Student: The target is a DUF6966 domain-containing protein from Microbacterium hydrothermale, and its site combines loops with parts of helices. The binder is a nanobody, numbered sequentially along its chain.

Target: MVTRPDEAARNRGAFVTVARSLAQFLRDHDEKRWSGSIATLAERAEAAGDGDDIRQVASQTLRLFGGMGSLNDVMLPVDGSYPREVNARLDALTSELYTAAHALIPSR

Starting nanobody: QVQLQESGGGLVQAGGSLRLSCAASGTIFSSLNMGWYRQAPGKERELVAGIFTDGSLKYADSVKSRFTISRDNAKNTVYLQMNSLKPEDTAVYYCAAKLADPLSKLYWGQGTQVTVSS

Modelled complex:
Amino acid sequence: MVTRPDEAARNRGAFVTVARSLAQFLRDHDEKRWSGSIATLAERAEAAGDGDDIRQVASQTLRLFGGMGSLNDVMLPVDGSYPREVNARLDALTSELYTAAHALIPSR
Amino acid sequence: QVQLQESGGGLVQAGGSLRLSCAASGTIFSSLNMGWYRQAPGKERELVAGIFTDGSLKYADSVKSRFTISRDNAKNTVYLQMNSLKPEDTAVYYCAAKLADPLSKLYWGQGTQVTVSS
């Protein structure tokens, strides 16, 4: 299946938008290592053309979700606990990033 | 719901050994990635060792060659053999489990204290 050019541009824009939102959210909660990593992926995606460059960004992003100690295992502390609302927001942003990254890779 | 029960922590002299165990229940054990995290006072929780459903292993550099993770699927148990212990290994050790789905979250045990005296 081949992604149409206008759909590809929308998918790249959606990826950049969610990656920046996640990076800012992580930064606001003092998670600087992951914030920096996600911000770099957003910059690369914005600068990428269609083709191998954007697919490499997508592949690298998806690899952040596998195994243990991954992006999806981050928990944000606030005042010595892990508040449900903050971490549910984190989970929503990481799930959106996963979906946006997958949309950048042709399914076949 | 995955439930995790740790055992085997305690006080040990530097150079000594301990073996931690973690029994898992509430799902098919062979479908879980399992691991050990640790948290020293004032530090963030860090992955120490992981054993994954595909059989692969992961170790923190600071414990490589000294610690060995293994699993016994018949007993639904993961082990952490800790040899040549150092004072800097002192921490609360947490068993953790994760379903293979990439968006799964970690399940945590309650933790067991390991204290290594010099």
């Amino acid at each position: 299946m081949v992604t149409r050019p206008d759909e590809a541009a929308r998918n790249r824009g959606a990826f950049v938008t969610v990656a920046r939102s996640l990076a800012q959210f992580l930064r606001d909660h003092d998670e600087k290592r992951w914030s920096g990593s996600i911000a770099t992926l957003a910059e690369r995606a914005e600068a990428a053309g269609d083709g191998d460059d954007i697919r490499q960004v997508a592949s690298q992003t998806l690899r952040l979700f596998g195994g243990m100690g991954s992006l999806n295992d981050v928990m944000l502390p606030v005042d010595g606990s892990y508040p449900r609302e903050v971490n549910a927001r984190l989970d929503a942003l990481t799930s959106e990033l996963y979906t946006a990254a997958h949309a950048l890779i042709p399914s076949r | 719901q995955v439930q995790l029960q740790e055992s085997g922590g305690g006080l040990v002299q530097a150079g000594g050994s301990l073996r931690l165990s973690c029994a898992a229940s509430g799902t098919i054990f062979s479908s879980l990635n399992m691991g050990w995290y640790r948290q020293a006072p004032g530090k963030e929780r860090e992955l120490v060792a992981g054993i994954f459903t595909d059989g692969s292993l992961k170790y923190a550099d600071s414990v490589k060659s000294r610690f060995t993770i293994s699993r016994d699927n018949a007993k639904n148990t993961v082990y952490l053999q800790m040899n040549s212990l150092k004072p800097e290994d002192t921490a609360v050790y947490y068993c953790a489990a994760k379903l293979a789905d990439p968006l799964s979250k970690l399940y945590w045990g309650q933790g067991t204290q390991v204290t290594v005296s010099s």

How do they meet?

Tutor: The structures and the effects of every mutation are inferred from computer predictions, not measured. The target's loop residue M68 lies against the binder's N33, L47, F52 and L106. From CDR3, the binder's third antigen-binding loop, K98 and K105 form salt bridges with target D73 and D91, respectively. Binder P102 and L103 rest on target Y98, with L103 also reaching target F65, while the CDR3 backbone hydrogen-bonds to target N72. Each round starts from the current lead, which only a predicted improvement replaces.

Student: Does S104Y improve predicted binding, or is it a liability?

Tutor: It's a liability. S104 in CDR3 bonds to target N72 through its backbone, and with tyrosine there the nanobody cannot be placed reliably. The bulky ring may disturb this stretch of loop.

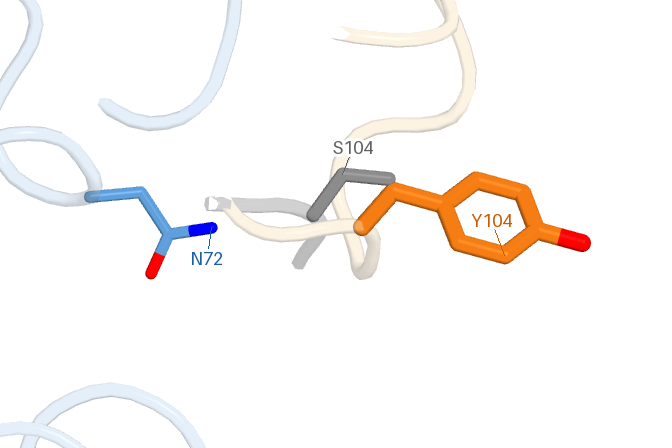
S104Y beside target N72, with the old side chain gray, the new one orange and the target blue. Dashes in these pictures mark polar contacts in a single prediction; the text counts only contacts that most of the models share.

Student: Is the modelled effect of A96V on affinity positive, negative, or null?

Tutor: Positive, so it enters the current lead. Alanine at the base of CDR3 only grazes target M68, whereas valine sits against it, probably filling space beside that greasy side chain. Binder framework residues E44 and R45 also gain contact with target P77 and Y82, respectively.

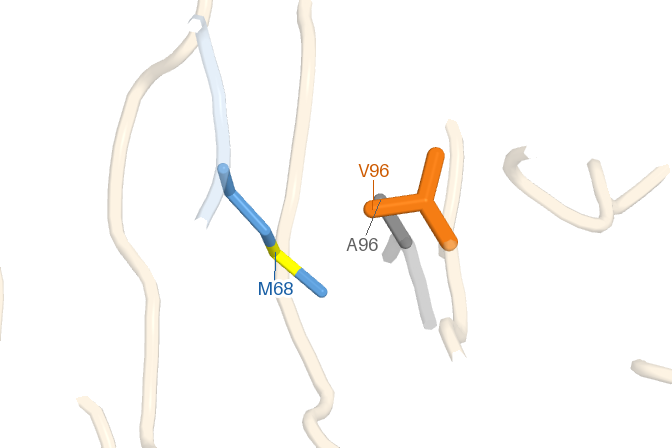
A96V with target M68.

Student: True or false: compared with the current lead, L106I changes predicted binding very little.

Tutor: False; predicted binding deteriorates. This CDR3 leucine touches target M68 and D73, but isoleucine keeps only D73, perhaps because it branches nearer the backbone. Binder K98 gains a hydrogen bond to target S70, while binder K105 loses its bond to target N72.

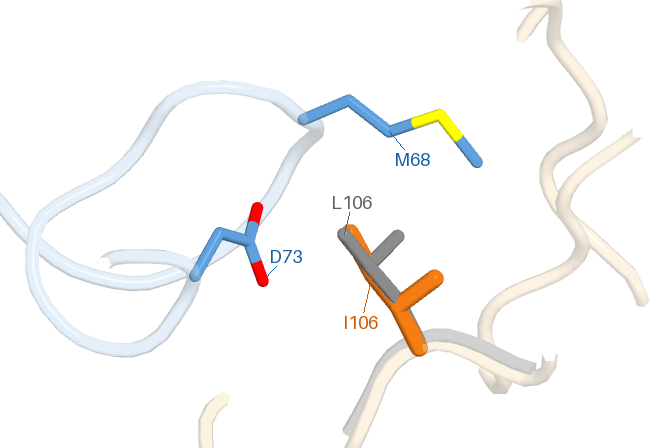
L106I with target M68 and D73.

Student: Determine whether computed binding rises after S104F.

Tutor: No, it falls. The backbone bond to target N72 survives, and binder P102 even gains contact with target F65, so the contacts don't explain the drop. Together with the tyrosine result, it suggests that aromatic rings suit this position poorly.

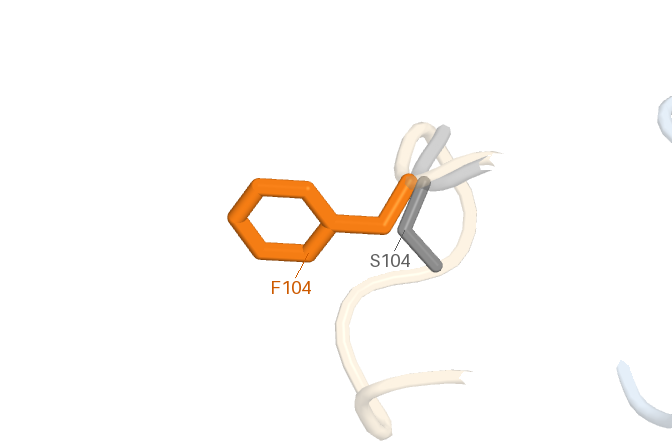
S104F, with no target residue near enough to draw.

Student: Is L106P expected to improve binding, or is it a liability?

Tutor: A liability. Proline gives up target M68 and only brushes N72 and D73. Binder Y37 and K98 gain hydrogen bonds, but the framework contacts with target P77 and Y82 disappear, as does binder K105's bond to target N72. As with isoleucine, failing to reach the methionine may contribute.

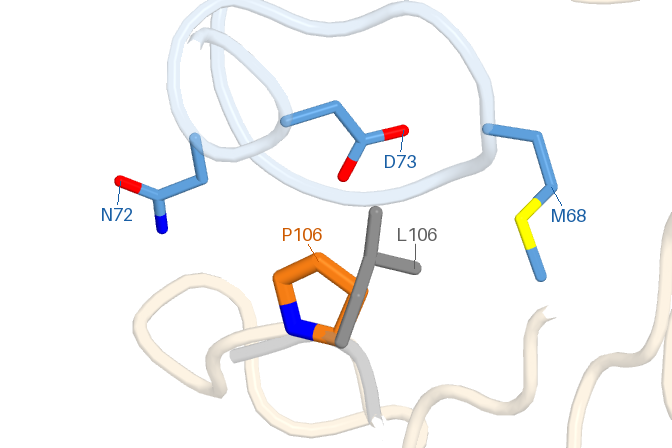
L106P with target M68, N72 and D73.

Student: Is the predicted effect of K98R on affinity positive, negative, or null?

Tutor: Strongly negative. Lysine pairs with target D73 and hydrogen-bonds to the backbone of target G67. Arginine keeps the charge, yet no dependable complex emerges. Its broader, flat tip may not fit where lysine's compact one does.

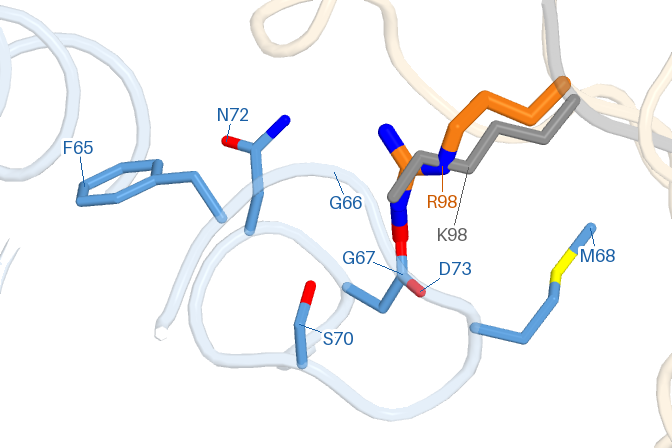
K98R among target residues including G67, S70 and D73.

Student: True or false: K98S makes very little difference to modelled binding.

Tutor: False; modelled binding weakens. Serine, short and uncharged, loses the salt bridge to target D73 and the bond to G67, making no lasting contact. A new backbone bond between binder P102 and target G66 apparently cannot compensate.

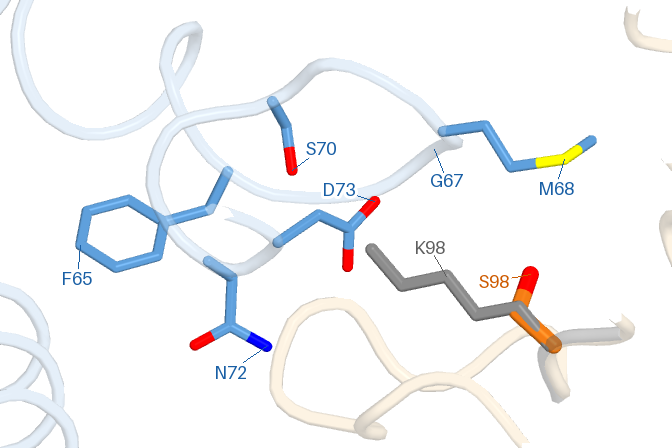
K98S with target residues including G67, M68 and D73.

Student: Determine whether predicted binding rises after N33S+L103P.

Tutor: No, it falls. In CDR1, either residue at 33 only skims target M68. Proline at 103 still meets target F65 and Y98, but the backbone bond to N72 goes, consistent with proline lacking an amide hydrogen. Neighbouring P102 also lets go of target N72 and Y98. Neither mutation can be blamed alone.

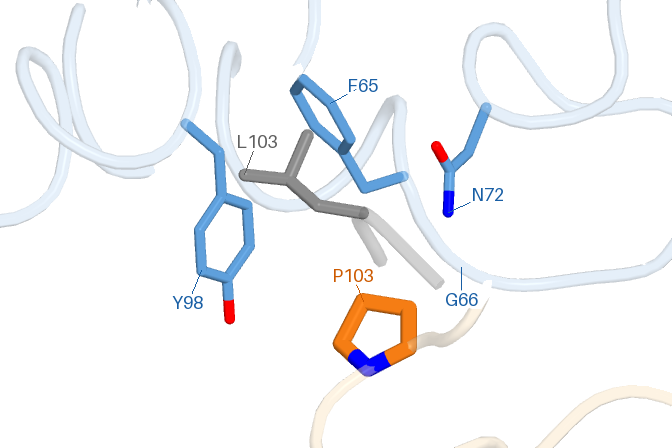
L103P with target F65, G66, N72 and Y98, the old binder laid onto the new pose.

Student: Does L103S improve computed binding, or is it a liability?

Tutor: It's a liability. Serine keeps the backbone bond to target N72 and contact with target Y98, but loses F65, while binder P102 slips off target Y98. That aromatic patch seems to prefer a larger, nonpolar partner.

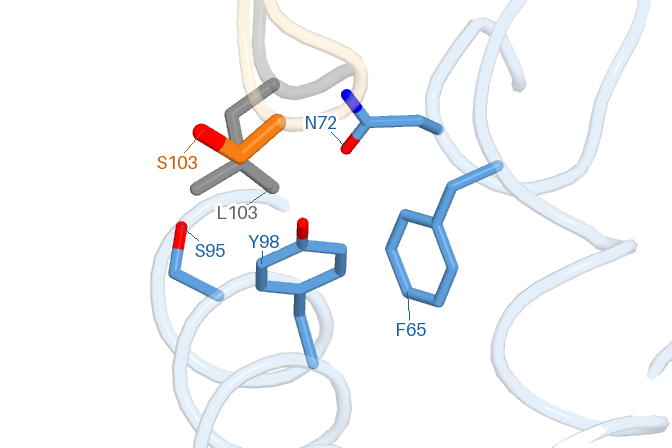
L103S with target F65, N72, S95 and Y98.

Student: Is the expected effect of L57T+L99Y on affinity positive, negative, or null?

Tutor: Positive, and both join A96V in the current lead. Neither position 57 in CDR2 nor 99 in CDR3 touches the target consistently, before or after. However, binder K98 now contacts target M68, and binder P102 reaches target F65. The benefit may come indirectly through loop shape, and either mutation or both could be responsible.

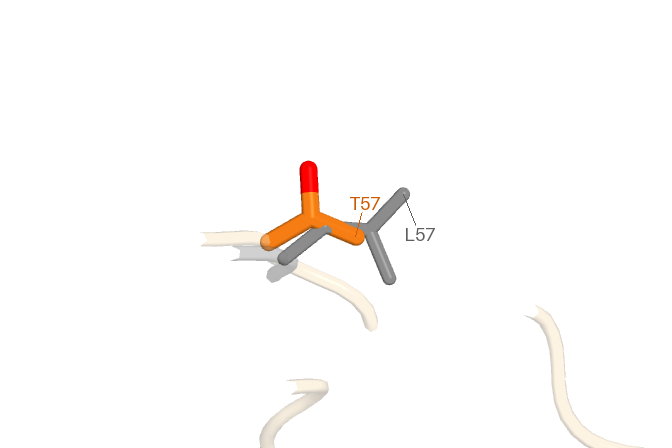
L57T, with no target residue within drawing distance.

Student: True or false: compared with the current lead, P102V+L106I changes predicted binding very little.

Tutor: False; it deteriorates sharply. In the lead, P102 lies against target F65 and Y98 and bonds through its backbone to N72, while binder L106 touches target D73. The variant finds no convincing placement. Proline's rigidity may matter, but L106I is unfavorable alone in an earlier lead, so the cost may be shared.

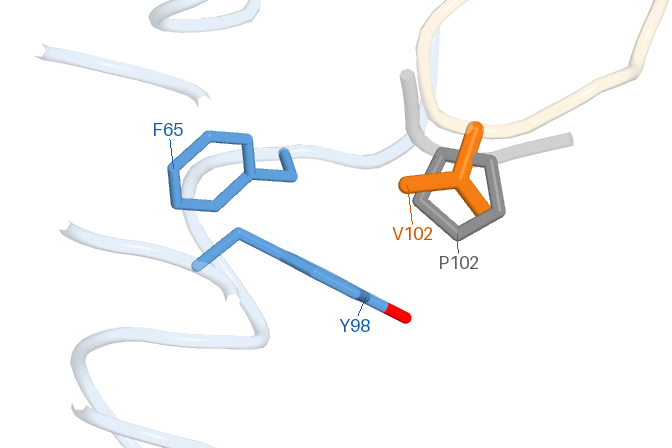
P102V with target F65 and Y98.

Student: Determine whether modelled binding rises after K98Y+L106V.

Tutor: No, it falls steeply. Both original residues contact target D73, and without them the arrangement of the complex is uncertain. Tyrosine cannot supply lysine's salt bridge, and valine has less reach than leucine, though their separate effects are unknown.

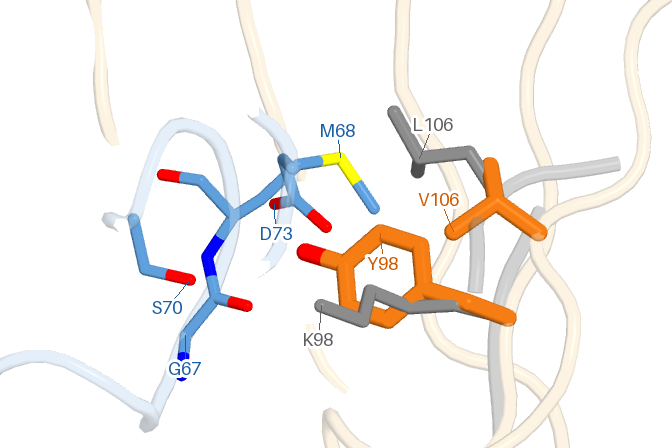
K98Y+L106V laid onto the earlier design's pose, with target G67, M68, S70 and D73.

Student: Does S104K+K105Y improve predicted binding, or is it a liability?

Tutor: It's a serious liability. The original pair hydrogen-bonds to target N72, and K105 also pairs with target D91. The variant has no trustworthy docking arrangement. Shifting the positive charge along the loop may leave that aspartate unpartnered, but added bulk at either position could also hurt.

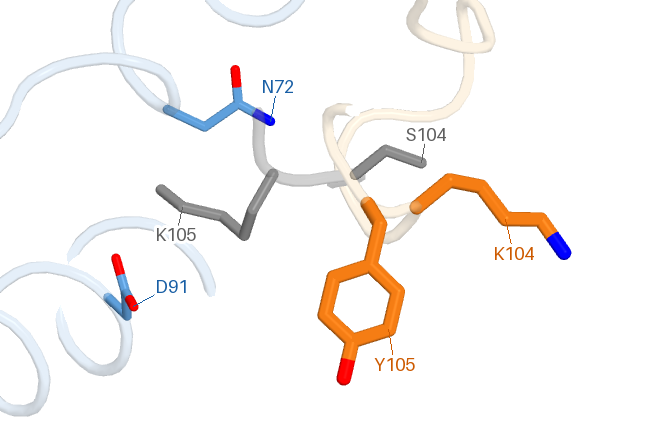
S104K+K105Y with target N72 and D91.

Student: Is the computed effect of P102Q+S104T on affinity positive, negative, or null?

Tutor: Negative, by a wide margin. Glutamine keeps none of proline's contacts with target F65, Y98 and N72. Threonine retains its backbone bond to N72, but binder L103 loses its own, and binder K98 leaves target M68. The pattern points toward the missing proline, although neither mutation is tested alone.

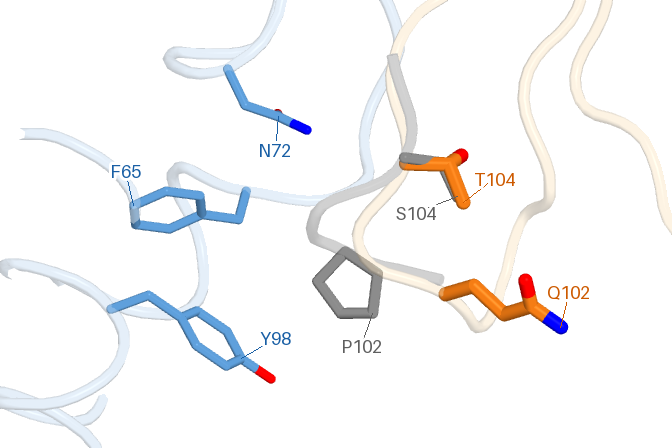
P102Q+S104T with target F65, N72 and Y98.

Student: True or false: G35N leaves expected binding nearly unchanged.

Tutor: False; expected binding is far weaker. This CDR1 glycine makes only glancing contact with target M68, and asparagine leaves the complex poorly defined. There may be no room for its side chain so near the methionine.

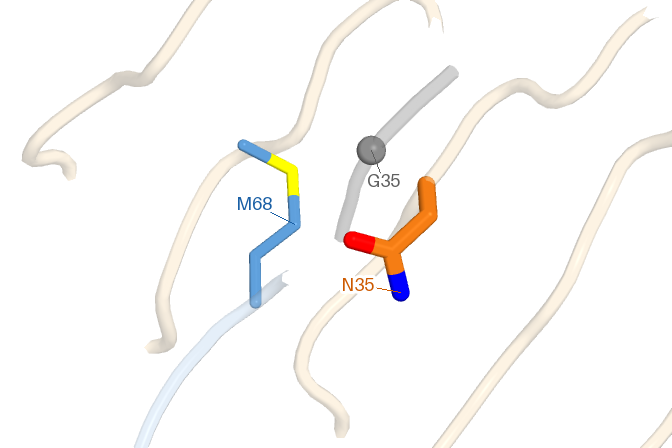
G35N with target M68.

Student: Determine whether predicted binding rises after L103H.

Tutor: No, it falls a long way. Leucine nestles against target F65 and Y98, with its backbone bonded to N72, whereas histidine yields no reliable complex. As with serine, a more polar side chain seems a poor match for this patch.

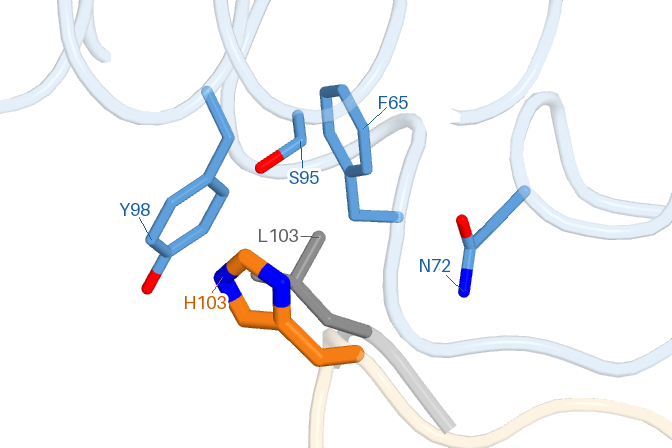
L103H with target F65, N72, S95 and Y98.

Student: Does F52D improve modelled binding, or is it a liability?

Tutor: It improves modelled binding and joins the current lead. Phenylalanine in CDR2 leans on target G67 and M68; aspartate instead hydrogen-bonds to the backbone of M68. Binder N33 and K58 also settle against target M68, and binder R45 against target M75. A small hydrogen-bond acceptor may suit this loop's backbone while letting neighbours approach.

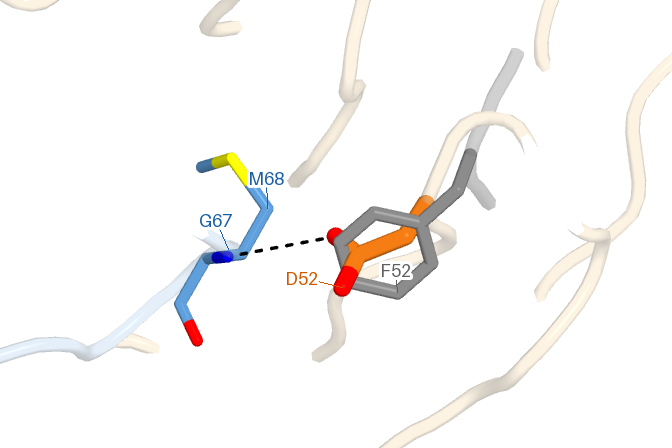
F52D with target G67 and M68.

Student: Is the predicted effect of N33L on affinity positive, negative, or null?

Tutor: Essentially null, so the current lead keeps asparagine. Leucine contacts target G67 instead of M68. Meanwhile binder D52 loses its hydrogen bond, and binder R45 and K98 no longer press against target M75 and G67, respectively. The new contact may offset those losses.

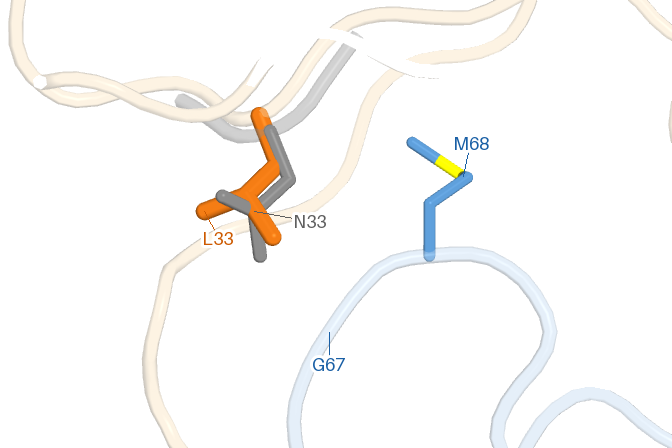
N33L with target G67 and M68.

Student: True or false: compared with the current lead, K98W changes computed binding very little.

Tutor: False; it deteriorates greatly. Lysine here hydrogen-bonds to target G67 and S70, touches M68 and pairs with D73. With tryptophan, no credible placement emerges. A large, uncharged ring probably cannot reproduce that polar network.

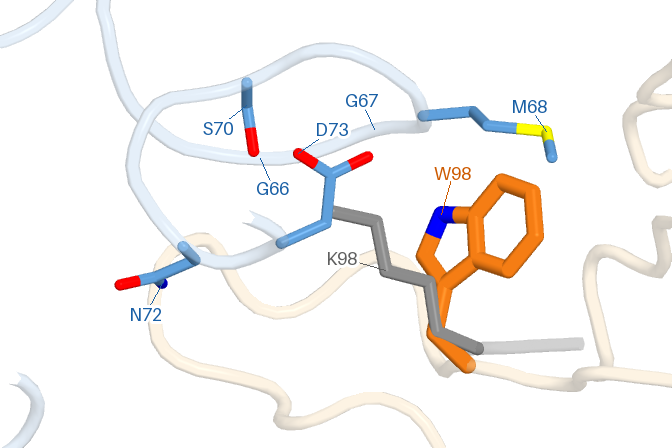
K98W among target residues including G67, M68, S70 and D73.

Student: Which design comes out best overall?

Tutor: The one carrying F52D+L57T+A96V+L99Y. Its predicted binding is far better than the starting nanobody's, although confidence in the modelled interface is only moderate.

Final nanobody: QVQLQESGGGLVQAGGSLRLSCAASGTIFSSLNMGWYRQAPGKERELVAGIDTDGSTKYADSVKSRFTISRDNAKNTVYLQMNSLKPEDTAVYYCVAKYADPLSKLYWGQGTQVTVSS

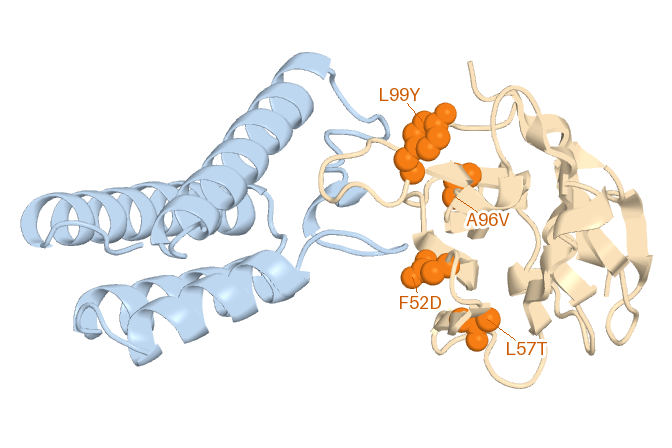
The whole final complex, with the target pale blue, the binder pale orange and the side chains of F52D+L57T+A96V+L99Y as orange spheres.

Student: So what does this target want from a binder?

Tutor: The predictions favor a close fit around target M68, with valine at binder 96, leucine at 106 and glycine at 35. They prefer aspartate to phenylalanine at binder 52, where it bonds to the methionine's backbone. The binder framework extends the interface over target M75, P77 and Y82, though those framework positions are untested. L57T+L99Y helps as a pair, apparently indirectly.

In CDR3, they favor lysine at 98, whose slim, charged side chain reaches target G67, S70 and D73. Nonpolar P102 and L103 cover target F65 and Y98, while a small serine at binder 104 offers its backbone to target N72.

They argue against aromatic rings at binder 104, polar replacements at 103, isoleucine or proline at 106, asparagine at 35, and every tested substitute for binder K98, even arginine with the same charge.